The target is a DUF3247 family protein from Luteimonas, or possibly one domain of it: MTRRAQRVCVEPGAIDRMTGLLPLLDEEAHVRVTLEDGRRISGVVLVKPGLQTFLDAAGNEGVNAVVKLDDVDGSGEARSYWLDTFVEVTRYAGTGTDDRIG

The starting binder is a nanobody, numbered sequentially along its chain: QVQLQESGGGLVQPGGSLRLSCAASGTTIKDTAMGWYRQAPGKERELVASIDALDVEEYAESVEGRFTISRDNVKNTLYLQMNSLKPEDTAMYYCRDQDTGSWGQGTQVTVSS

A model of the two together, with the target as the first chain:
Amino acid sequence: MTRRAQRVCVEPGAIDRMTGLLPLLDEEAHVRVTLEDGRRISGVVLVKPGLQTFLDAAGNEGVNAVVKLDDVDGSGEARSYWLDTFVEVTRYAGTGTDDRIG
Amino acid sequence: QVQLQESGGGLVQPGGSLRLSCAASGTTIKDTAMGWYRQAPGKERELVASIDALDVEEYAESVEGRFTISRDNVKNTLYLQMNSLKPEDTAMYYCRDQDTGSWGQGTQVTVSS
């Protein structure tokens, strides 16, 4: 199977940043995410994301990861995001503590 | 209820092109993983191409570079553009909603001289 994507990263700095976020995105983790466009969202990680190789439209290889979050902002809906758009990730506990409060 | 209705199949010469359509209702295809499968006589149904909510596309090696999956979110319709068709592409082609597992009825593609 050949996989193609709109967003791939080739620069070591971007790849290092994504790699550093992965430990925060364990399956069933409750996370708050700041996106590169300034939006802040919350949700529950459905499956542990991993960096994968994709081809861009020109056929060049790069890496990214798909992060699938459930119950995004309390919507009850699952949504998918590119990991390279995540600027910051914070975990929070649903019972007894709430990292959203800070 | 998810309902999927394929069209656009037919008889075409080798090297020709066809565009298959899959009109969907009961689901919003821009938010859904969708796929095209095919089944030739005597063979198992196989994934040909898929597209997800982030527009990640996957292609079987046998069709890479020749087929392109796409969708029109306004018409809620999935497409398969098939170029450089070969006799080996002859099959019944099925649209699938990958999240629910729902199938269309299929459309026949026959590539012959």
């Amino acid at each position: 199977m050949t996989r193609r994507a709109q967003r791939v990263c080739v620069e070591p700095g971007a790849i290092d940043r994504m790699t550093g976020l992965l430990p925060l995105l364990d399956e069933e983790a409750h996370v708050r995410v700041t996106l590169e466009d300034g939006r802040r969202i919350s949700g529950v990680v459905l499956v542990k994301p991993g960096l994968q190789t994709f081809l861009d439209a020109a056929g060049n290889e790069g890496v990214n990861a798909v992060v699938k979050l459930d119950d995004v902002d309390g919507s009850g809906e699952a949504r998918s995001y590119w990991l390279d758009t995540f600027v910051e990730v914070t975990r929070y506990a649903g019972t007894g503590t709430d990292d959203r409060i800070g | 209820q998810v309902q999927l209705q394929e069209s656009g199949g037919g008889l075409v010469q080798p090297g020709g092109s066809l565009r298959l359509s899959c009109a969907a209702s009961g689901t919003t295809i821009k938010d859904t993983a969708m796929g095209w499968y095919r089944q030739a006589p005597g063979k198992e149904r196989e994934l040909v191409a898929s597209i997800d909510a982030l527009d990640v596309e996957e292609y079987a090696e046998s069709v890479e570079g020749r087929f392109t999956i796409s969708r029109d979110n306004v018409k809620n319709t999935l497409y398969l553009q098939m170029n450089s068709l070969k006799p080996e592409d002859t099959a019944m082609y099925y649209c699938r909603d990958q999240d629910t597992g729902s199938w269309g009825q299929g459309t026949q593609v026959t590539v012959s001289s």

Every structure and every effect on binding described here is a computed prediction, not a measurement.

The first mutant carries E57D, in the binder's CDR2. In the starting design, which is the initial template, Glu57 forms a hydrogen bond from its own backbone to that of target Arg4. The mutant is predicted to bind far more weakly, and the template is kept. No reliable arrangement of the two proteins emerges. Aspartate retains the charge and backbone groups of glutamate and is only one methylene shorter, so the original contact does not explain the loss.

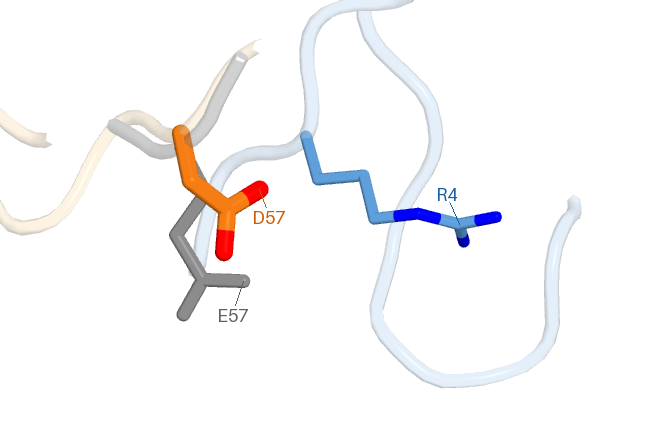
E57D beside target Arg4, with the old side chain in gray, the new one in orange and the target in blue. Dashes in these pictures mark polar contacts in a single prediction; the text counts only contacts that most of the models share.

L54W/V56P/E57H alters three CDR2 residues together. Binder Leu54 lies against target Val66, Ser80, Tyr81 and Trp82, binder Val56 against target Phe54 and Trp82, and binder Glu57 pairs with the backbone of target Arg4. This combination is predicted to bind much more weakly and is discarded. Its position on the target is uncertain. Tryptophan may be too bulky, and proline may distort the backbone next to the paired segment, but neither effect can be separated from the change at position 57.

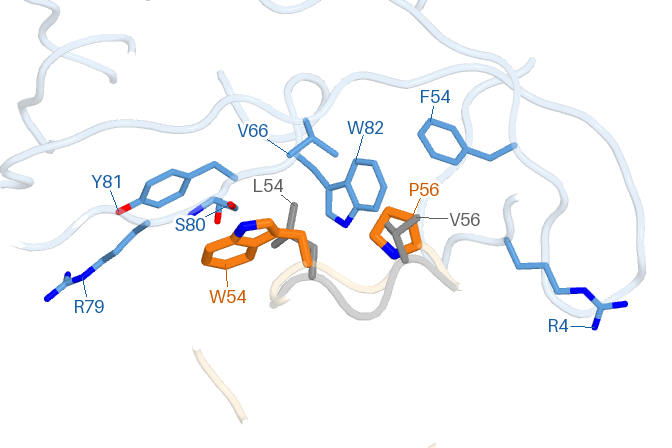
L54W and V56P, overlaid on the template's pose, with target Arg4, Phe54, Val66, Arg79, Ser80, Tyr81 and Trp82.

In L54D/D55S/Y59W, the binder residues replaced are Leu54, on the patch around target Trp82; Asp55, which touches and hydrogen-bonds to target Gln6; and Tyr59, whose backbone pairs with that of target Thr2. The prediction is that it binds far more weakly, so the template stands. There is no dependable complex to inspect. Placing a carboxylate against a largely nonpolar patch is a plausible cause, since it must shed water with little compensation, although the other mutations may contribute.

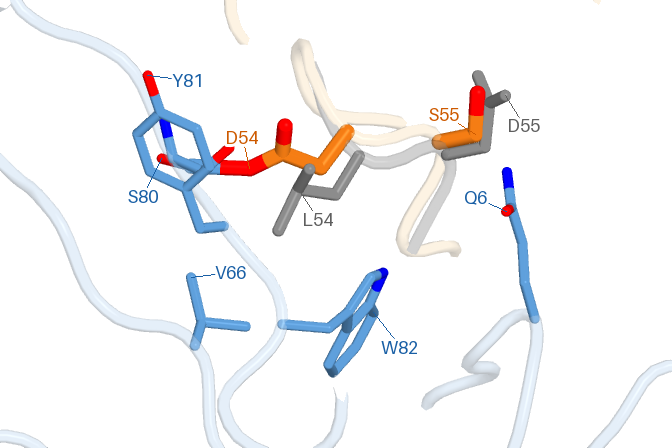
L54D and D55S with target Gln6, Val66, Ser80, Tyr81 and Trp82.

The next mutant is A53D/D55A/V56I. Binder Ala53 has no persistent contact with the target, while Asp55 bonds to target Gln6 and Val56 rests on target Phe54 and Trp82. Predicted to bind more tightly, this mutant becomes the template. The new Asp53 forms a hydrogen bond to target Ser80, Ala55 only grazes target Arg4 and Gln6, and Ile56 meets the same aromatic pair as valine. Its extra carbon may cover those rings more fully, but the gain belongs to the three mutations as a group. The hydrogen bond to target Gln6 appears dispensable in this setting.

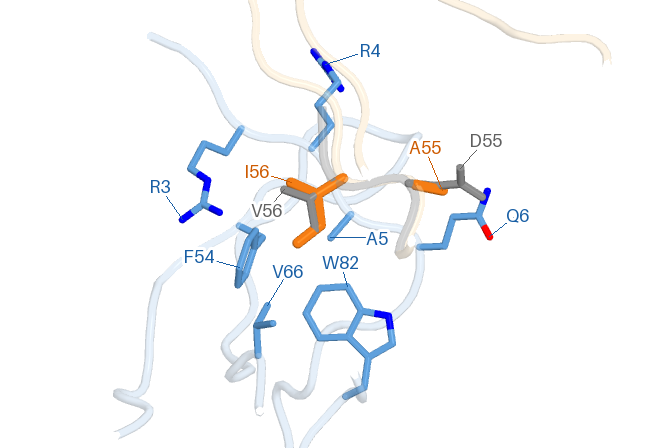
V56I and D55A with target Arg3, Arg4, Ala5, Gln6, Phe54, Val66 and Trp82.

L54D/E58M/Y59R is made on this new template. Binder Leu54 occupies the patch around target Trp82, Glu58 lies along target Arg3 and forms a salt bridge with it, and Tyr59 makes the backbone bond to target Thr2. The result is predicted to bind far more weakly and is dropped. It cannot be placed on the target with confidence. Both mutants with aspartate at position 54 thus fare badly, which casts suspicion on that charge without isolating it.

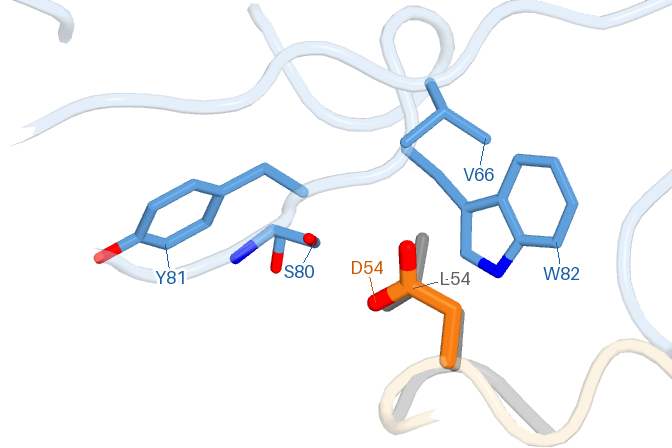
L54D, superimposed on the template's pose, with target Val66, Ser80, Tyr81 and Trp82.

L54A changes only the binder leucine that touches target Val66, Ser80, Tyr81 and Trp82. With alanine there, the nanobody is predicted to bind much more weakly, and leucine stays. The modelled complex loses any well-defined orientation. Because alanine is also nonpolar, the likely problem is reach: a methyl group cannot cover the surface that leucine covers. This single mutation marks position 54 as a probable anchor.

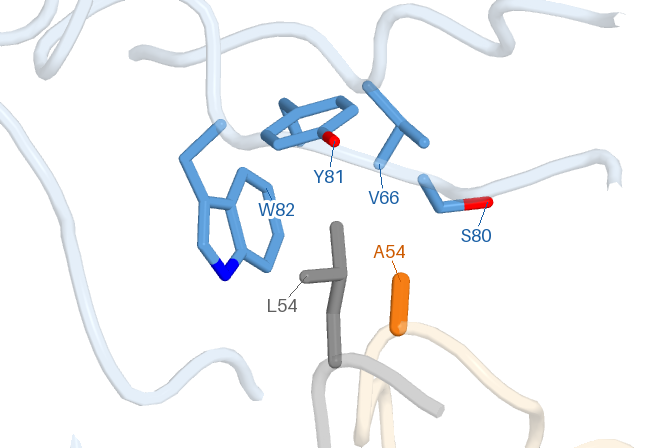
L54A with target Val66, Ser80, Tyr81 and Trp82.

A55W puts a large aromatic side chain in place of binder Ala55, which makes only glancing contact with target Arg4 and Gln6. Predicted binding is essentially unchanged, and the template keeps alanine. Trp55 does settle against target Gln6, to no evident advantage. The position probably lies at the rim of the interface, where there is room for bulk but little nonpolar surface to bury.

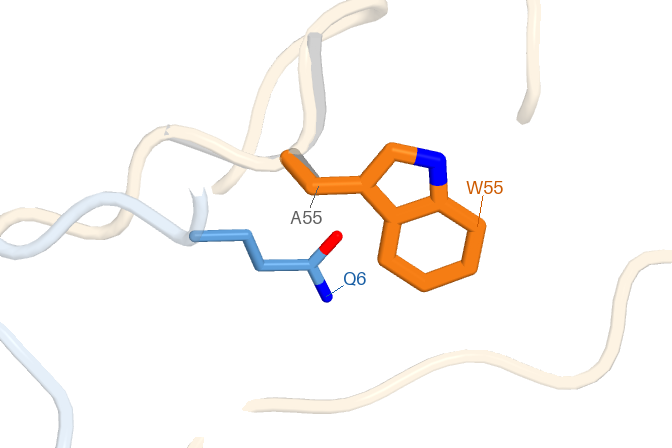
A55W beside target Gln6.

E58N replaces the binder glutamate that lies against target Arg3 and pairs with its charge. The mutant is predicted to bind about as tightly as the template and is not adopted. Asn58 merely brushes target Met1, Thr2 and Arg3, and the hydrogen bond from binder Asp53 to target Ser80 also disappears. These polar interactions seem to contribute little on balance, perhaps because water satisfies the same groups nearly as well.

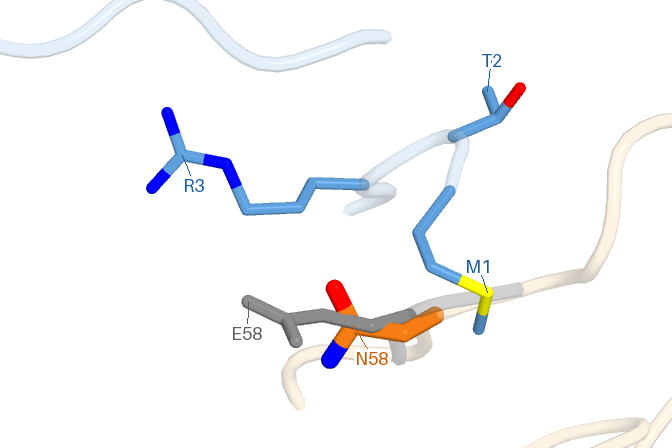
E58N with target Met1, Thr2 and Arg3.

I56L exchanges binder Ile56, seated on target Phe54 and Trp82, for its isomer. The prediction shows no appreciable change in binding, so isoleucine remains. Leu56 keeps both aromatic contacts and also reaches target Ala5. The site appears to accept either branching pattern in an aliphatic side chain of this size.

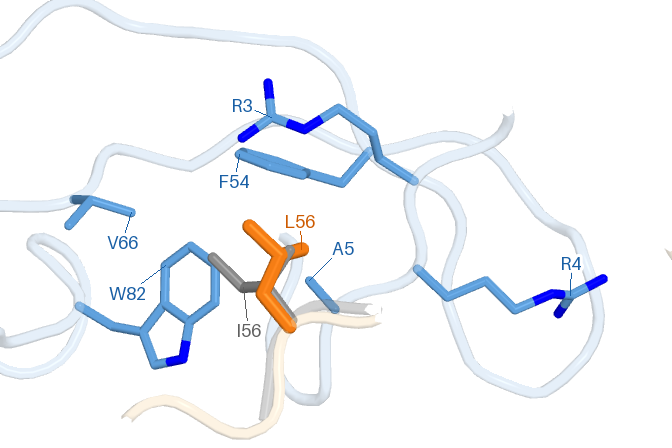
I56L with target Arg3, Arg4, Ala5, Phe54, Val66 and Trp82.

D53N/I56L/E57D combines three conservative mutations. In the template, Asp53 bonds to target Ser80, Ile56 touches target Phe54 and Trp82, and Glu57 pairs with the backbone of target Arg4. Together they give a nanobody predicted to bind far more weakly, and none is retained. No trustworthy set of contacts results. Since I56L alone is neutral and E57D alone is very damaging in the starting design, Asp57 is the likeliest cause, though D53N is not tested separately.

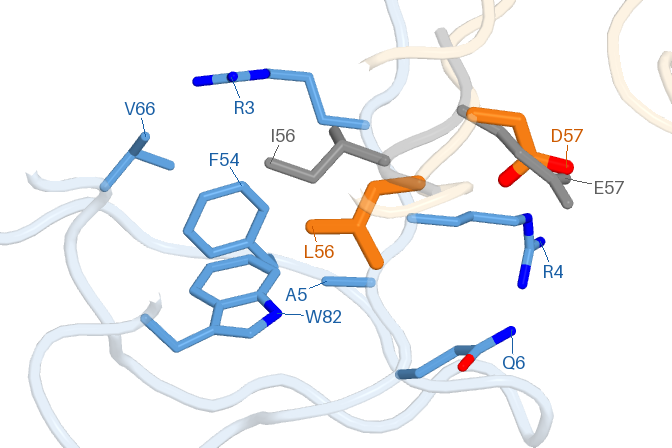
I56L and E57D, overlaid on the template's pose, with target Arg3, Arg4, Ala5, Gln6, Phe54, Val66 and Trp82.

With I56R, arginine takes the place of the binder isoleucine on target Phe54 and Trp82. This mutant is predicted to bind much more weakly and is set aside. It finds no convincing position on the target. Arginine can stack on aromatic rings, but here it may be too long, and its charge would lie close to target Arg3 and Arg4.

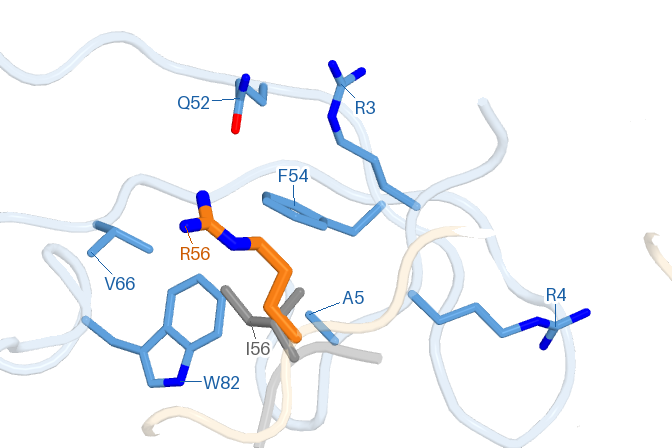
I56R with target Arg3, Arg4, Ala5, Gln52, Phe54, Val66 and Trp82.

D53S concerns the binder aspartate that hydrogen-bonds to target Ser80. Binding is predicted to stay about the same, and the template is unchanged. Ser53 makes no lasting contact with the target. As with E58N, the bond to target Ser80 goes without evident cost, suggesting that the earlier gain from A53D/D55A/V56I owes more to position 55 or 56 than to this bond.

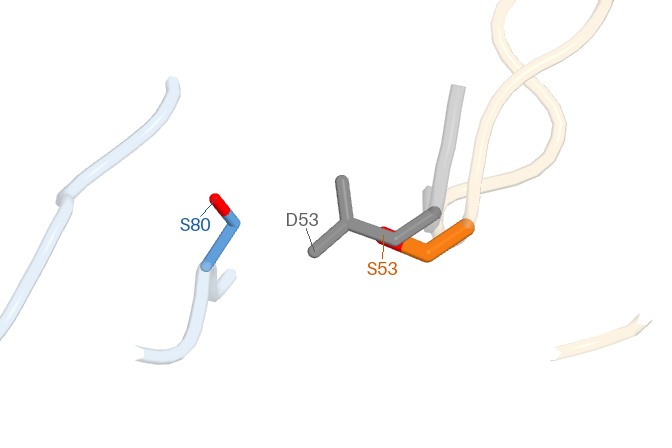
D53S beside target Ser80.

L54Y/I56Q/E58Y replaces binder Leu54 and Ile56, which share target Trp82 and touch its neighbors, along with Glu58, the partner of target Arg3. The mutant is predicted to bind far more weakly and goes no further. Its binding geometry is unresolved. A rigid ring at position 54 and a polar amide at 56 may both suit the hydrophobic patch poorly, although their separate effects, and that of Tyr58, are unknown.

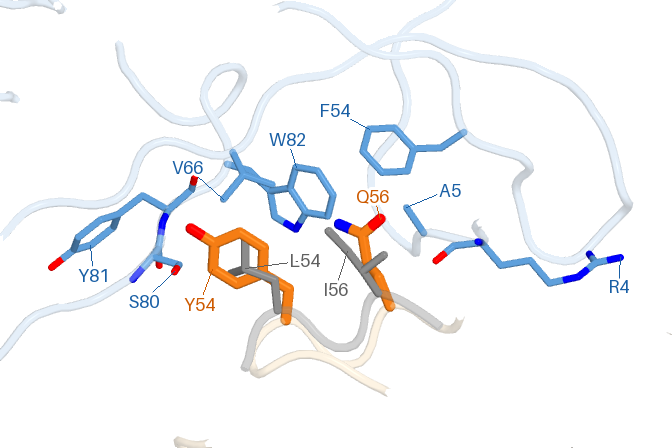
L54Y and I56Q, superimposed on the template's pose, with target Arg4, Ala5, Phe54, Val66, Ser80, Tyr81 and Trp82.

L54V/I56H/Y59F alters the same two aliphatic residues on target Trp82, plus binder Tyr59, which pairs with the backbone of target Thr2. It too is predicted to bind much more weakly and is rejected, but here the complex is defined. Val54 touches target Ser80 and Trp82 and gains a backbone hydrogen bond to the latter, while losing target Val66 and Tyr81. His56 contacts target Phe54, Val66 and Trp82. Phe59 keeps the backbone bond and leans on target Arg4, and binder Asp53 gains a bond to the backbone of target Ser80. The added contacts apparently cannot offset a shorter side chain at 54, a more polar one at 56, or both.

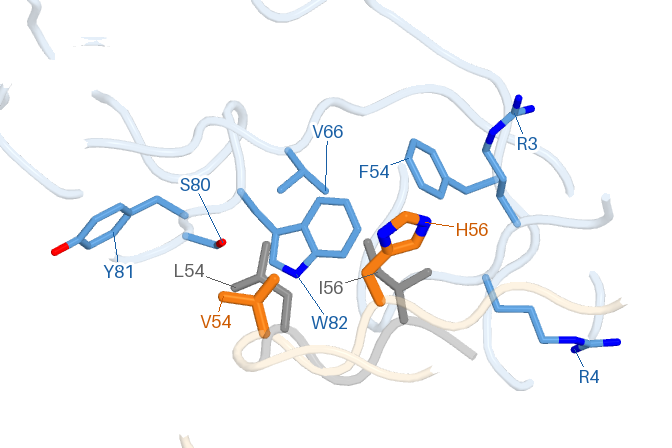
I56H and L54V with target Arg3, Arg4, Phe54, Val66, Ser80, Tyr81 and Trp82.

L54M substitutes methionine for the binder leucine on target Val66, Ser80, Tyr81 and Trp82. The mutant is predicted to bind more tightly and takes over as the template. Met54 touches the same target residues, while the hydrogen bond between binder Asp53 and target Ser80 is lost. With no new partner to account for the gain, a better fit is the likely explanation: methionine is nonpolar like leucine, but longer and unbranched, and may follow the surface more closely.

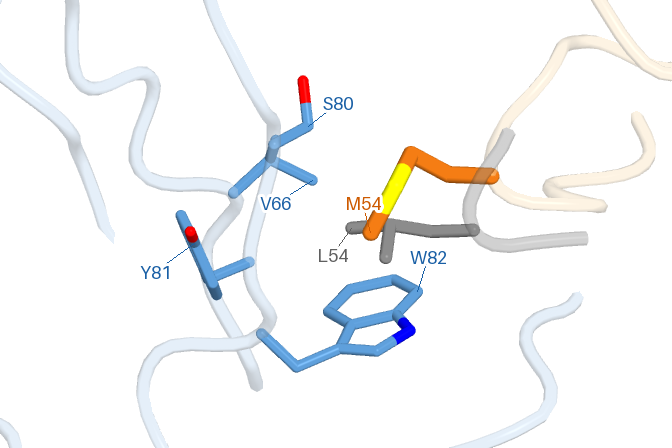
L54M with target Val66, Ser80, Tyr81 and Trp82.

I56W, made on the Met54 template, introduces an indole where binder Ile56 meets target Phe54 and Trp82. The nanobody is now predicted to bind far more weakly, so isoleucine is kept. The two chains have no well-supported arrangement. Tryptophan offers ample nonpolar surface, which suggests that size and shape also limit what this site accepts.

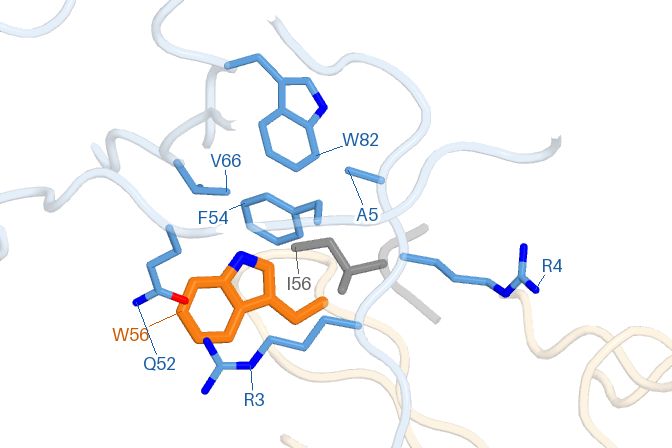
I56W with target Arg3, Arg4, Ala5, Gln52, Phe54, Val66 and Trp82.

I56D/E58L/Y59K changes the charge at three binder positions. Ile56 sits on target Phe54 and Trp82, Glu58 forms the salt bridge to target Arg3, and Tyr59, besides its backbone bond to target Thr2, rests against target Arg4 in this template. Predicted to bind much more weakly, the mutant is not carried forward. Its contacts cannot be assigned reliably. Aspartate against aromatic rings and lysine beside an arginine are both plausible liabilities, and the result does not distinguish them.

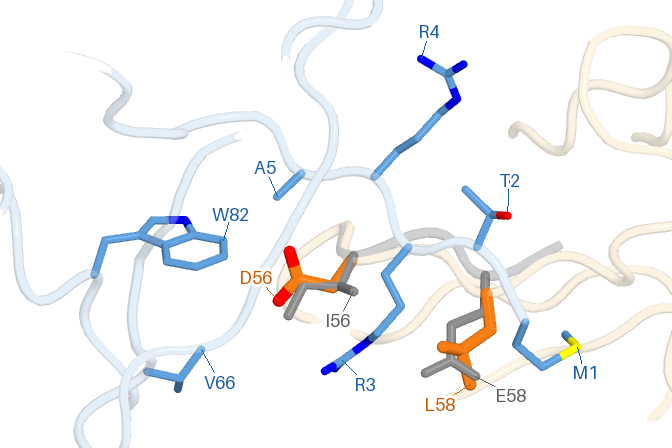
I56D and E58L, overlaid on the template's pose, with target Met1, Thr2, Arg3, Arg4, Ala5, Val66 and Trp82.

Y59I replaces the binder tyrosine that pairs with target Thr2 and touches target Arg4. The mutant is predicted to bind about equally well, and the template retains tyrosine. Ile59 preserves the backbone bond but gives up the contact with target Arg4, while binder Glu64 gains a hydrogen bond to target Thr2. Position 59 seems to act mainly through its backbone, although the new bond could be masking a small loss.

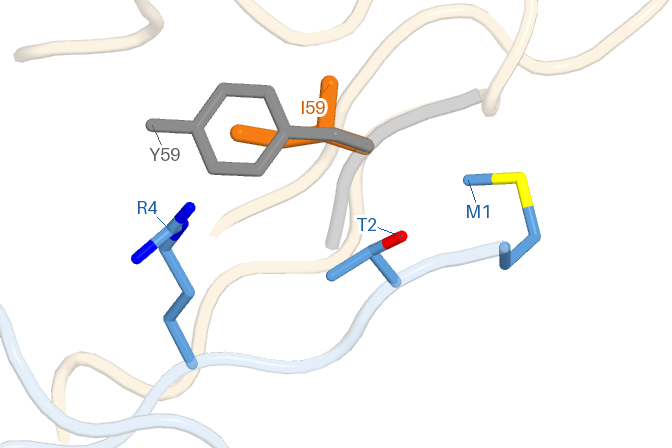
Y59I with target Met1, Thr2 and Arg4.

The best design overall carries A53D/L54M/D55A/V56I and is predicted to bind far more tightly than the starting nanobody, with moderate confidence in its modelled interface. Its sequence is: QVQLQESGGGLVQPGGSLRLSCAASGTTIKDTAMGWYRQAPGKERELVASIDDMAIEEYAESVEGRFTISRDNVKNTLYLQMNSLKPEDTAMYYCRDQDTGSWGQGTQVTVSS

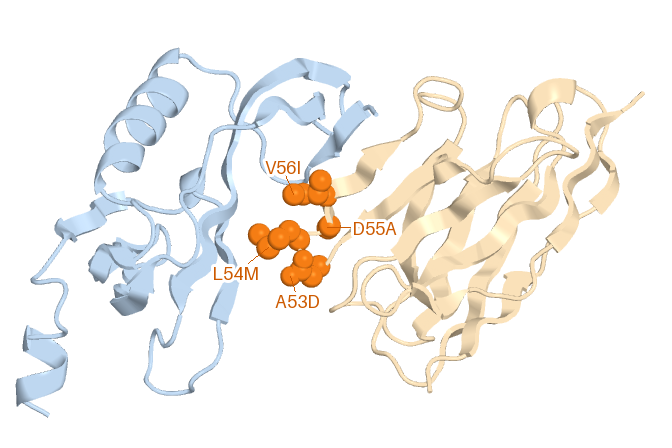
The whole final complex, with the target in pale blue, the binder in pale orange and the side chains that differ from the start as orange spheres.

Against this target, the predictions favor two well-fitted nonpolar side chains in CDR2, both touching target Trp82. Binder position 54 also covers target Val66, Ser80 and Tyr81, and does best with methionine, followed by leucine. Position 56 also meets target Phe54 and accepts isoleucine or leucine about equally. Alanine at 54 and arginine or tryptophan at 56 are each strongly disfavored. The other polar or ring-bearing replacements at these positions, and valine at 54, appear only in poorly performing combinations, so the case against each is less direct.

Beside this patch, the favored designs pair the backbones of binder positions 57 and 59 with target Arg4 and Thr2. Position 57 is best left as glutamate, since even aspartate sharply weakens predicted binding, whereas 59 accepts isoleucine as well as tyrosine. In the binder's framework, Leu47 touches target Met1, and Glu64 touches target Thr2 and forms a salt bridge with target Arg4, but the importance of these two residues is untested.

Binder positions 53, 55 and 58 are more permissive: removing a hydrogen bond or salt bridge, or adding a contact, leaves predicted binding about the same. The predictions favor preserving the paired backbone and refining the fit at 54 and 56, while avoiding charge, large rings or loss of reach at those two positions.